# Redesigning a nanobody against MarR

The target is the bacterial regulatory protein MarR: MKYLAVFYASRIRKAGNQFLTNELEKAGLKGIVPSHGDIIKCLLMFGAMSMQELAKKVDRTKATVTVLIDKLEKLELVKRTRSSKDNRVTLIELTQKGLDFKPVFEKISHDLNEKAYKGFSTEEAELVETLMDRIRKNLE

The starting nanobody, numbered sequentially along its chain: QVQLVESGGGLVQPRGSLRLSCAASGFTISNNAMSWYRQAPGKEREMVSTIFISRDHTNYSDSVKGRFTISRDNAKNTVYLHMNSLKPEDTAVYYCNAIYNGESPWGQGTQVTVSS

Predicted starting complex, target first:
Amino acid sequence: MKYLAVFYASRIRKAGNQFLTNELEKAGLKGIVPSHGDIIKCLLMFGAMSMQELAKKVDRTKATVTVLIDKLEKLELVKRTRSSKDNRVTLIELTQKGLDFKPVFEKISHDLNEKAYKGFSTEEAELVETLMDRIRKNLE
Amino acid sequence: QVQLVESGGGLVQPRGSLRLSCAASGFTISNNAMSWYRQAPGKEREMVSTIFISRDHTNYSDSVKGRFTISRDNAKNTVYLHMNSLKPEDTAVYYCNAIYNGESPWGQGTQVTVSS
């Protein structure tokens, strides 16, 4: 027994992130990292919100979220708007391009999983996920 | 098994109205943002409308604002798109979609055709 599960988990995460970065770049979204995806998903789920609310939901500092939002705004995926309830409050909102991004991300995610699970039977795929989840629980 | 089934499409005259339905099974729509997308021949799929998790927070593409209304019935686990003042450029296959953990299934869609 070589006990390589934790080592492989790290390598898998690194390879998966590189695949996602490459595919997003082909789609014209250069410089997007998984943290940008977290922000987009949050806005897709909950709609426009303040920088403070967004920082809380993605569990990052307001300063970190600001940097991420600046990048997304430069890519025209988000915009800053004023709250209709309080003009002093600035909300972060997805643009039409940002909203149209969902199917693009889904195709990229599908392609990642198709590659990662290539050659797996259904039973093998279910087993590997069960065993990886058990390892996670043992370490937490 | 997670499944989304769109219905209510059809042939309609310009300035007519139509209501699309999206029945969800295998998950609860109240815990998800639900969206309508559409795809016309030779074009990319585009977002039409979204109803977000929190309350009646909704969004519409500029091309449909003031004409379309998204709503949901949590008891029936169903999302609706009420389309008014239809135009030929609204002709497309309409898909409902969710932000769902792990997967976002797409159904076969429902065809809306606005005759000229």

All structures and binding effects here are computational predictions, not experimental measurements.

## 1. H57M and S104N

The first variant combined H57M in CDR2 with S104N in CDR3, and predicted affinity decreased. In the starting nanobody, His57 hydrogen-bonded to the backbone of MarR's Phe46 and lay against Gly47 and Ala48, while the nanobody's Ser104 hydrogen-bonded to the target's Glu106. Methionine cannot supply histidine's hydrogen bond, and asparagine moves the polar group outward. Either might matter, but the variant had no reliable pose to inspect.

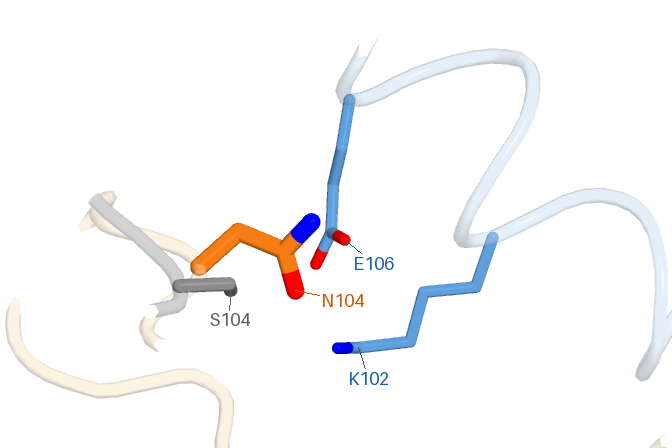
S104N overlaid on the earlier pose near MarR's Lys102 and Glu106, with the old side chain gray, the new one orange and target residues blue. Throughout, dashed lines are the polar contacts of just the one model drawn; the text follows the consensus of the predictions, so the two can differ.

## 2. I99L and S104L

Placing two leucines in CDR3, through I99L and S104L, was expected to hurt binding badly. The nanobody's Ile99 had nestled against MarR's Leu44, Met45 and Lys102. Leucine is equally hydrophobic but branches farther from the backbone, and at position 104 it removes the hydroxyl that bonded to the target's Glu106. With no dependable pose, the shape change and the lost polarity both remained suspects.

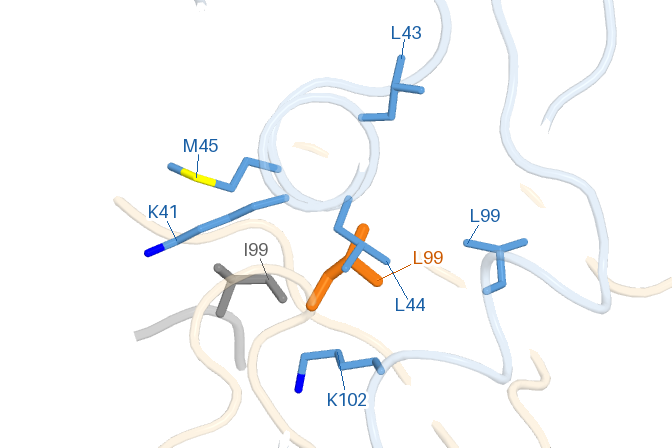
I99L overlaid on the earlier pose, near MarR's Leu44, Met45 and Lys102.

## 3. F52I, N97Y and S104A

With F52I in CDR2 and N97Y and S104A in CDR3, the variant came out far behind in the prediction. The nanobody's Phe52 had rested on MarR's Leu44, Phe46 and Gly47, and its Asn97 had hydrogen-bonded to the target's Lys102. The mutations removed a flat ring, replaced a small amide with a bulky aromatic, and stripped the hydroxyl from position 104. No convincing complex emerged, and the starting nanobody remained the best design so far.

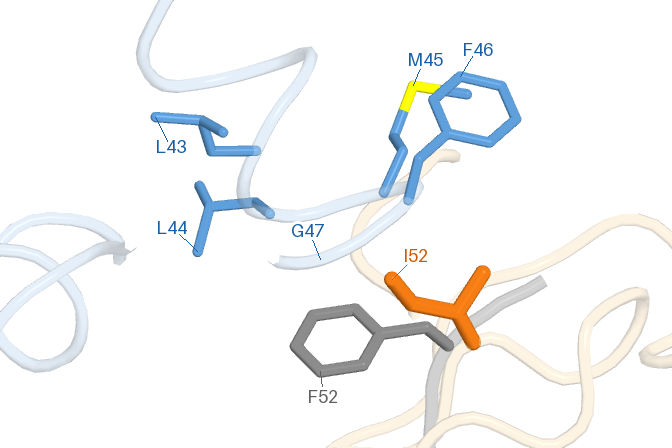
F52I overlaid on the earlier pose, beside MarR's Leu44, Phe46 and Gly47.

## 4. F52W and Y100I

Predicted affinity increased when F52W was paired with Y100I in CDR3. The nanobody's new Trp52 still covered MarR's Phe46 and Gly47, and it added a hydrogen bond to the backbone of Leu44, something phenylalanine's ring cannot do. Neither residue at nanobody position 100 held a steady target contact.

Nearby, the nanobody's Arg55 settled against MarR's Phe46 and bonded to the backbones of Phe46 and Ala48. Its Ala33 and Ile53 lost their packing on the target's Met45, and Ile53 lost a backbone hydrogen bond there too. Tryptophan is the likelier source of the gain, though it was not tested alone. Both mutations were carried forward.

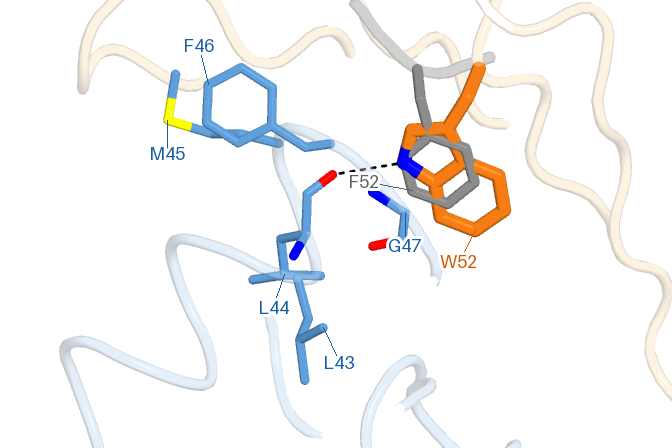
F52W beside MarR's Leu44, Phe46 and Gly47.

## 5. W52S and N101Y

The modelled interface deteriorated sharply with W52S and the CDR3 mutation N101Y. The nanobody's Ser52 touched MarR's Gly47 and Ala48 and bonded to the Ala48 backbone, giving up tryptophan's contacts with Leu44 and Phe46. Its Tyr101, like the asparagine before it, only grazed the target's Met45.

The pose shifted. The nanobody's Ala33 and Ile53 gained backbone hydrogen bonds, but its framework Tyr37 lost both a bond to MarR's Leu99 backbone and contact with Pro103. The large ring at position 52 may help hold the whole nanobody in register.

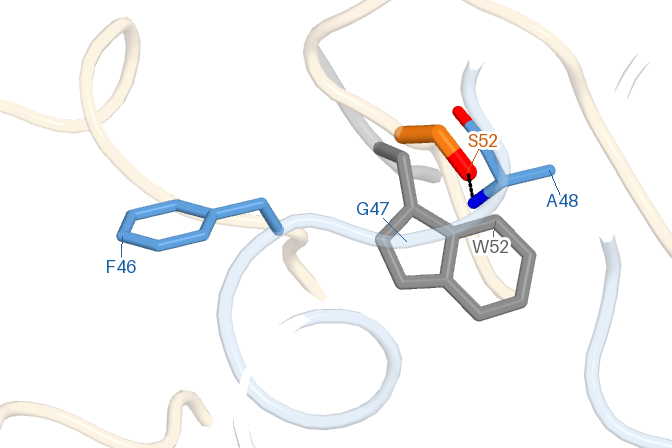
W52S near MarR's Phe46, Gly47 and Ala48, with the old binder overlaid on the new pose.

## 6. R55T, N97L and S104P

R55T in CDR2, together with N97L and S104P, gave a much lower predicted affinity. In the best design so far, the nanobody's Arg55 bonded to MarR's backbone at Phe46 and Ala48, its Asn97 to Lys102, and its Ser104 to both Lys102 and Glu106. Threonine lacks arginine's reach, and neither leucine nor proline has a polar side chain. That put several hydrogen bonds at risk at once, and no trustworthy pose was found.

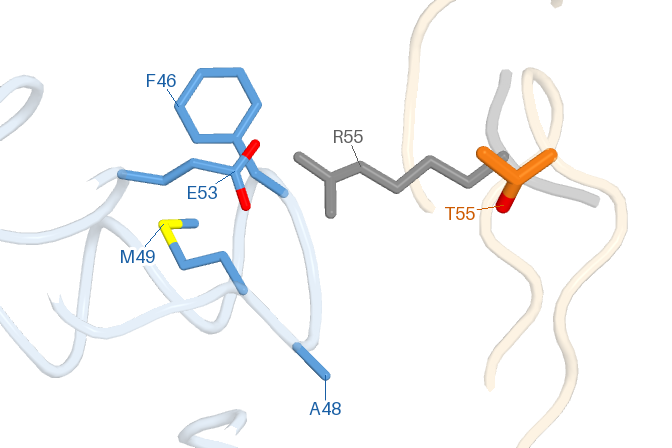
R55T overlaid on the earlier pose, near MarR's Phe46 and Ala48.

## 7. W52Y and N101L

The variant carrying W52Y and N101L came out behind in the prediction. The nanobody's Tyr52 sat on MarR's Leu44, Phe46 and Gly47, much as phenylalanine had, but lacked tryptophan's backbone hydrogen bond. Its Leu101 found no lasting contact.

The nanobody's Ala33 and Ile53 returned to the target's Met45, while its Arg55 lost the Phe46 packing and Ala48 bond, and its Ser104 lost the bond to Lys102. This partial reversal of variant 4 suggests that tyrosine preserves the packing but cannot place a donor where tryptophan does.

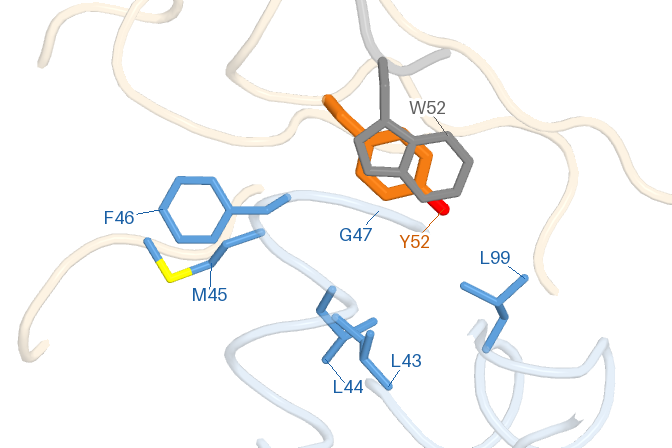
W52Y beside MarR's Leu44, Phe46 and Gly47.

## 8. A33G and R55M

Predicted affinity decreased steeply with A33G in CDR1 and R55M. The nanobody's Ala33 had only brushed MarR's Leu44 and Met45, so glycine gave up little direct contact, although it may have loosened the loop. Methionine keeps much of arginine's length but cannot form its hydrogen bonds to the target backbone. The model offered no settled pose to distinguish these possibilities.

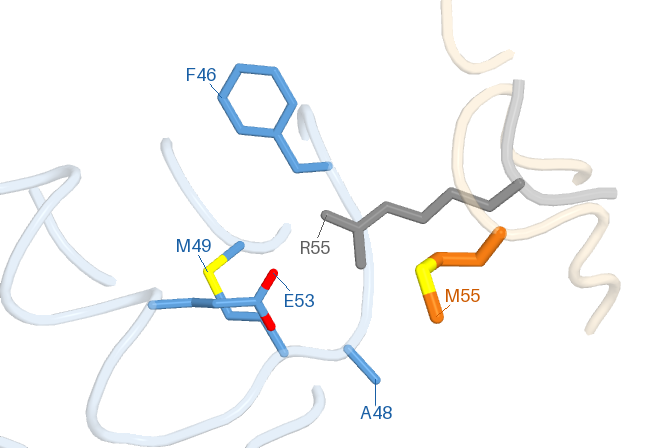
R55M overlaid on the earlier pose, near MarR's Phe46 and Ala48.

## 9. T50L, W52H and S104N

Two CDR2 mutations, T50L and W52H, joined S104N, and the set was expected to hurt binding severely. The nanobody's Thr50 had been in faint contact with MarR's Leu99, and leucine adds bulk there. Histidine can donate a hydrogen bond, but offers less surface than tryptophan for the target's Phe46 and Gly47. Asparagine again displaced the serine serving the target's Lys102 and Glu106. The pose was too uncertain to assign blame.

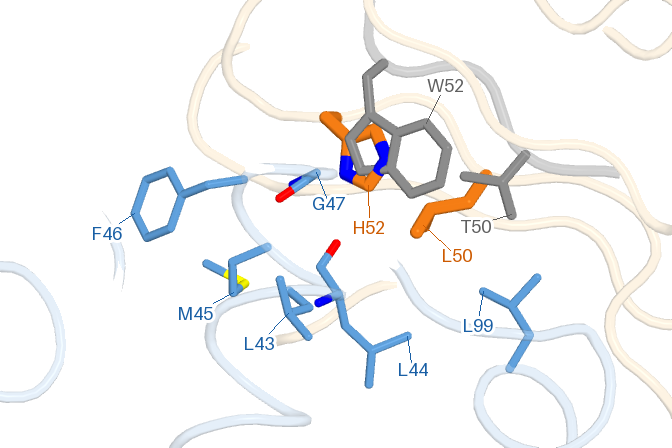
W52H and T50L near MarR's Leu44, Phe46, Gly47 and Leu99.

## 10. A33Q and N97K

A33Q with N97K left predicted affinity far lower. Glutamine needs more room than the nanobody's Ala33, which lay just within reach of MarR's Leu44 and Met45. Lysine replaced the neutral amide bonded to the target's Lys102 with a second positive charge. Crowding and repulsion are both plausible, though there was no credible pose to confirm either.

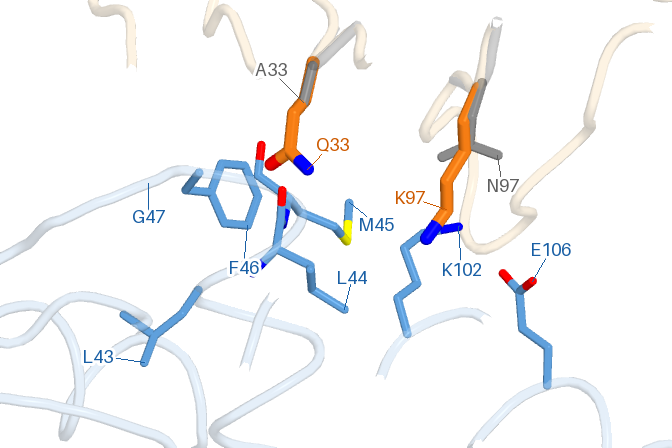
A33Q and N97K overlaid on the earlier pose, near MarR's Leu44, Met45, Lys102 and Glu106.

## 11. I99W and N101F

Adding two aromatics to CDR3, with I99W and N101F, made the modelled interface deteriorate greatly. The nanobody's Ile99 already met MarR's Leu44, Met45 and Lys102, so tryptophan may have been too large for that space. Its Asn101 had sat at the fringe of the target's Met45, with little sign of a pocket for a ring. The variant could not be placed reliably.

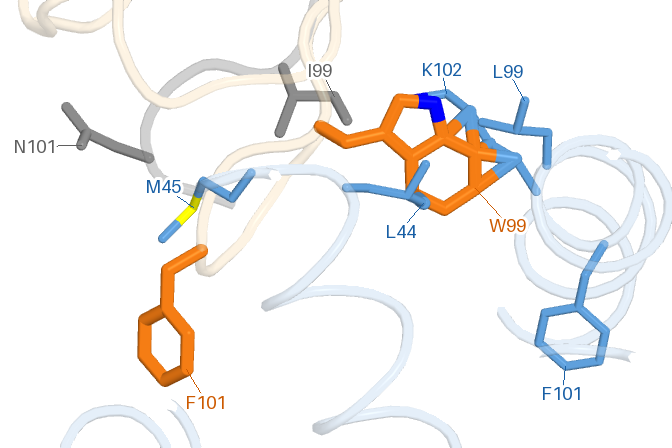
I99W and N101F near MarR's Leu44, Met45 and Lys102.

## 12. S54A and I99T

S54A in CDR2 and I99T came out ahead in the prediction. The nanobody's Thr99 retained isoleucine's packing on MarR's Leu44 and Met45 and turned the contact with Lys102 into a hydrogen bond. Threonine branches close to the backbone, as isoleucine does, but carries a hydroxyl, which seems to suit a spot bordered by both hydrophobic side chains and a lysine.

Nanobody position 54 had no persistent target contact before or after, although an indirect contribution is possible. Both mutations joined the best design so far.

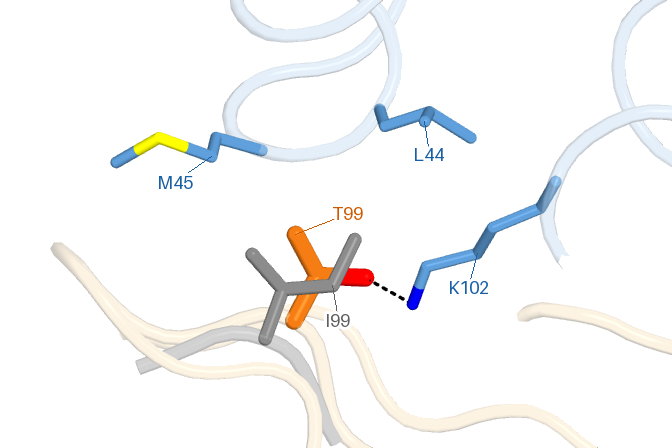
I99T beside MarR's Leu44, Met45 and Lys102.

## 13. R55Y and I100Y

Combining R55Y with the reversion I100Y brought a large decrease in predicted affinity. The nanobody adopted a different pose altogether. Where its Arg55 had bonded to MarR's Phe46 and Ala48, Tyr55 bonded to Glu23 and lay against the target's Lys26, Ala27, Val104 and Lys107. Nanobody position 100 went from skimming MarR's Met45 to skimming Gly28. These new contacts apparently did not compensate for leaving the earlier arrangement.

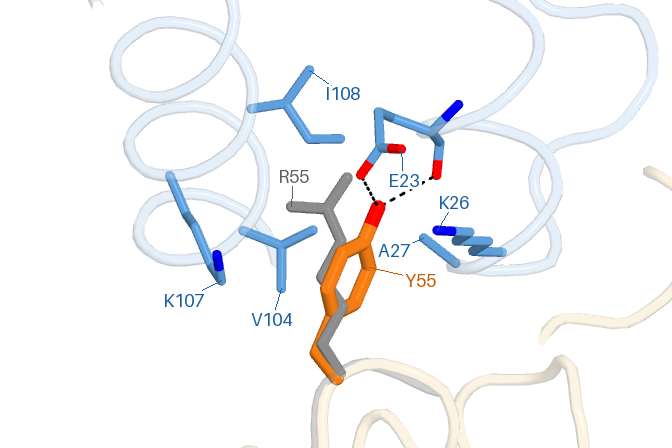
R55Y near MarR's Glu23, Lys26, Ala27, Val104 and Lys107, with the old binder overlaid on the new pose.

## 14. R55S, N59K and A98G

The modelled interface improved with R55S and N59K in CDR2 and A98G in CDR3. The nanobody's Asn59 had hardly reached MarR's Leu94 and Leu99, whereas Lys59 packed against Thr95 and Leu99, despite approaching the target's positively charged Lys79. The nanobody's Gly98 made a backbone hydrogen bond to MarR's Lys102, which alanine had only brushed, perhaps because glycine lets the backbone adjust.

The nanobody's Ser55 kept none of arginine's contacts, and its framework Arg45 came away from the target's Pro103. The gains appear to have outweighed these losses, so losing Arg55's bonds may not fully explain variants 6, 8 and 13. All three mutations were kept.

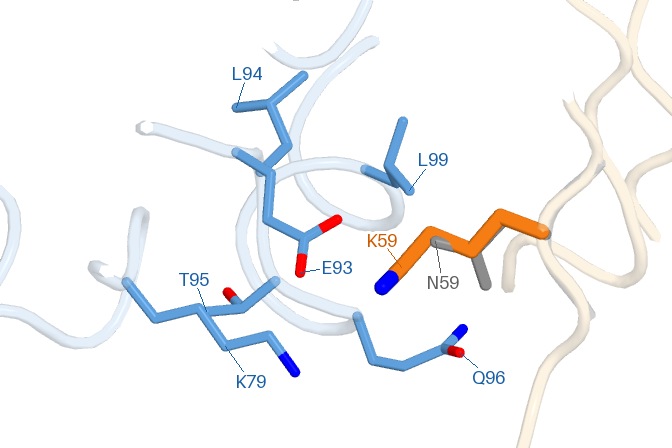
N59K beside MarR's Lys79, Thr95 and Leu99.

## 15. W52F and T99L

Predicted affinity was far lower with W52F and T99L. Each removed a polar group from a residue that both packed and hydrogen-bonded: the nanobody's Trp52 had bonded to MarR's Leu44 backbone, and its Thr99 to Lys102. No reliable pose remained. Phenylalanine had supported a pose in the starting design, whereas leucine at 99 had also appeared in poorly performing variant 2, so leucine may share the blame.

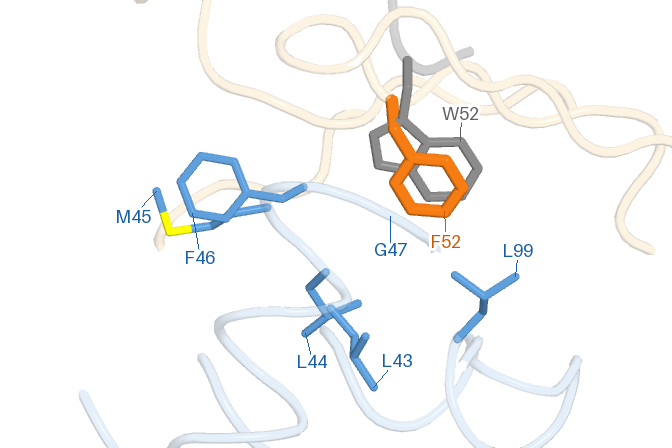
W52F beside MarR's Leu44, Phe46 and Gly47.

## 16. N97K and T99I

N97K and the reversion T99I were expected to hurt binding substantially. The nanobody's Asn97 and Thr99 had both hydrogen-bonded to MarR's Lys102, and neither replacement side chain can accept such a bond. Isoleucine had been tolerated earlier, which points toward repulsion from the new lysine, as suspected in variant 10. Without a well-defined pose, that remained an inference.

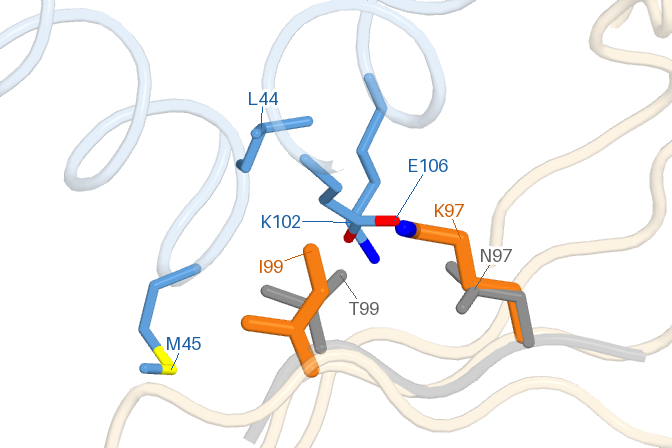
T99I and N97K overlaid on the earlier pose, near MarR's Leu44, Met45, Lys102 and Glu106.

## What MarR wants from a binder

Variant 14 was the best overall, carrying F52W, S54A, R55S, N59K, A98G, I99T and Y100I. It came out far ahead of the start in the prediction, with a well-defined modelled interface.

Its sequence: QVQLVESGGGLVQPRGSLRLSCAASGFTISNNAMSWYRQAPGKEREMVSTIWIASDHTKYSDSVKGRFTISRDNAKNTVYLHMNSLKPEDTAVYYCNGTINGESPWGQGTQVTVSS

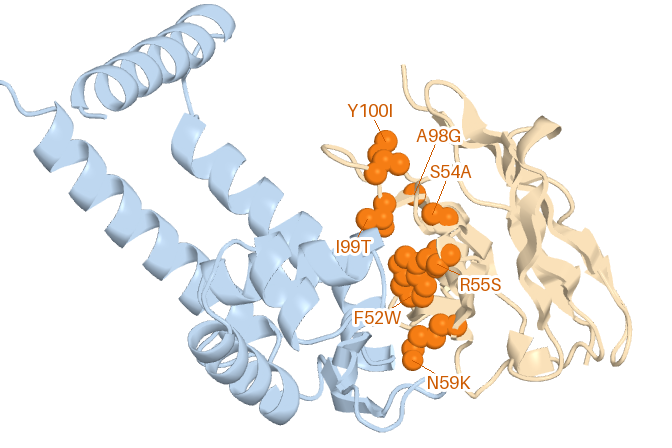
The final complex, with MarR pale blue, the nanobody pale orange and side chains that differ from the start as orange spheres.

Mutations always came in groups, so preferences at single positions are inferred. At MarR's Leu44 to Gly47, the predictions favor tryptophan at nanobody position 52, which combines a broad ring with a hydrogen bond to the target backbone. Around MarR's Lys102 and Glu106, they favor small, neutral hydrogen-bonding partners: the nanobody's Asn97, Thr99 and Ser104, and the backbone of its Gly98.

The nanobody's framework, never mutated, carried much of the rest. Its Tyr37 and Met47 packed on MarR's Leu99, with Tyr37 bonding to that residue's backbone and the Met47 backbone bonding to Gln96 and Asp100. Its Trp106 met the target's Pro103 and Glu106. The long side chain of its Lys59 added packing on MarR's Thr95 and Leu99, while positions 54, 55 and 100 needed no firm contact.

The predictions argue against smaller side chains at nanobody position 52, leucine or tryptophan at 99, and replacing Asn97 or Ser104. Like charges were tolerated between the nanobody's Lys59 and MarR's Lys79, and between its Glu46 and MarR's Asp100, but the predictions favor keeping positive charge away from the target's Lys102.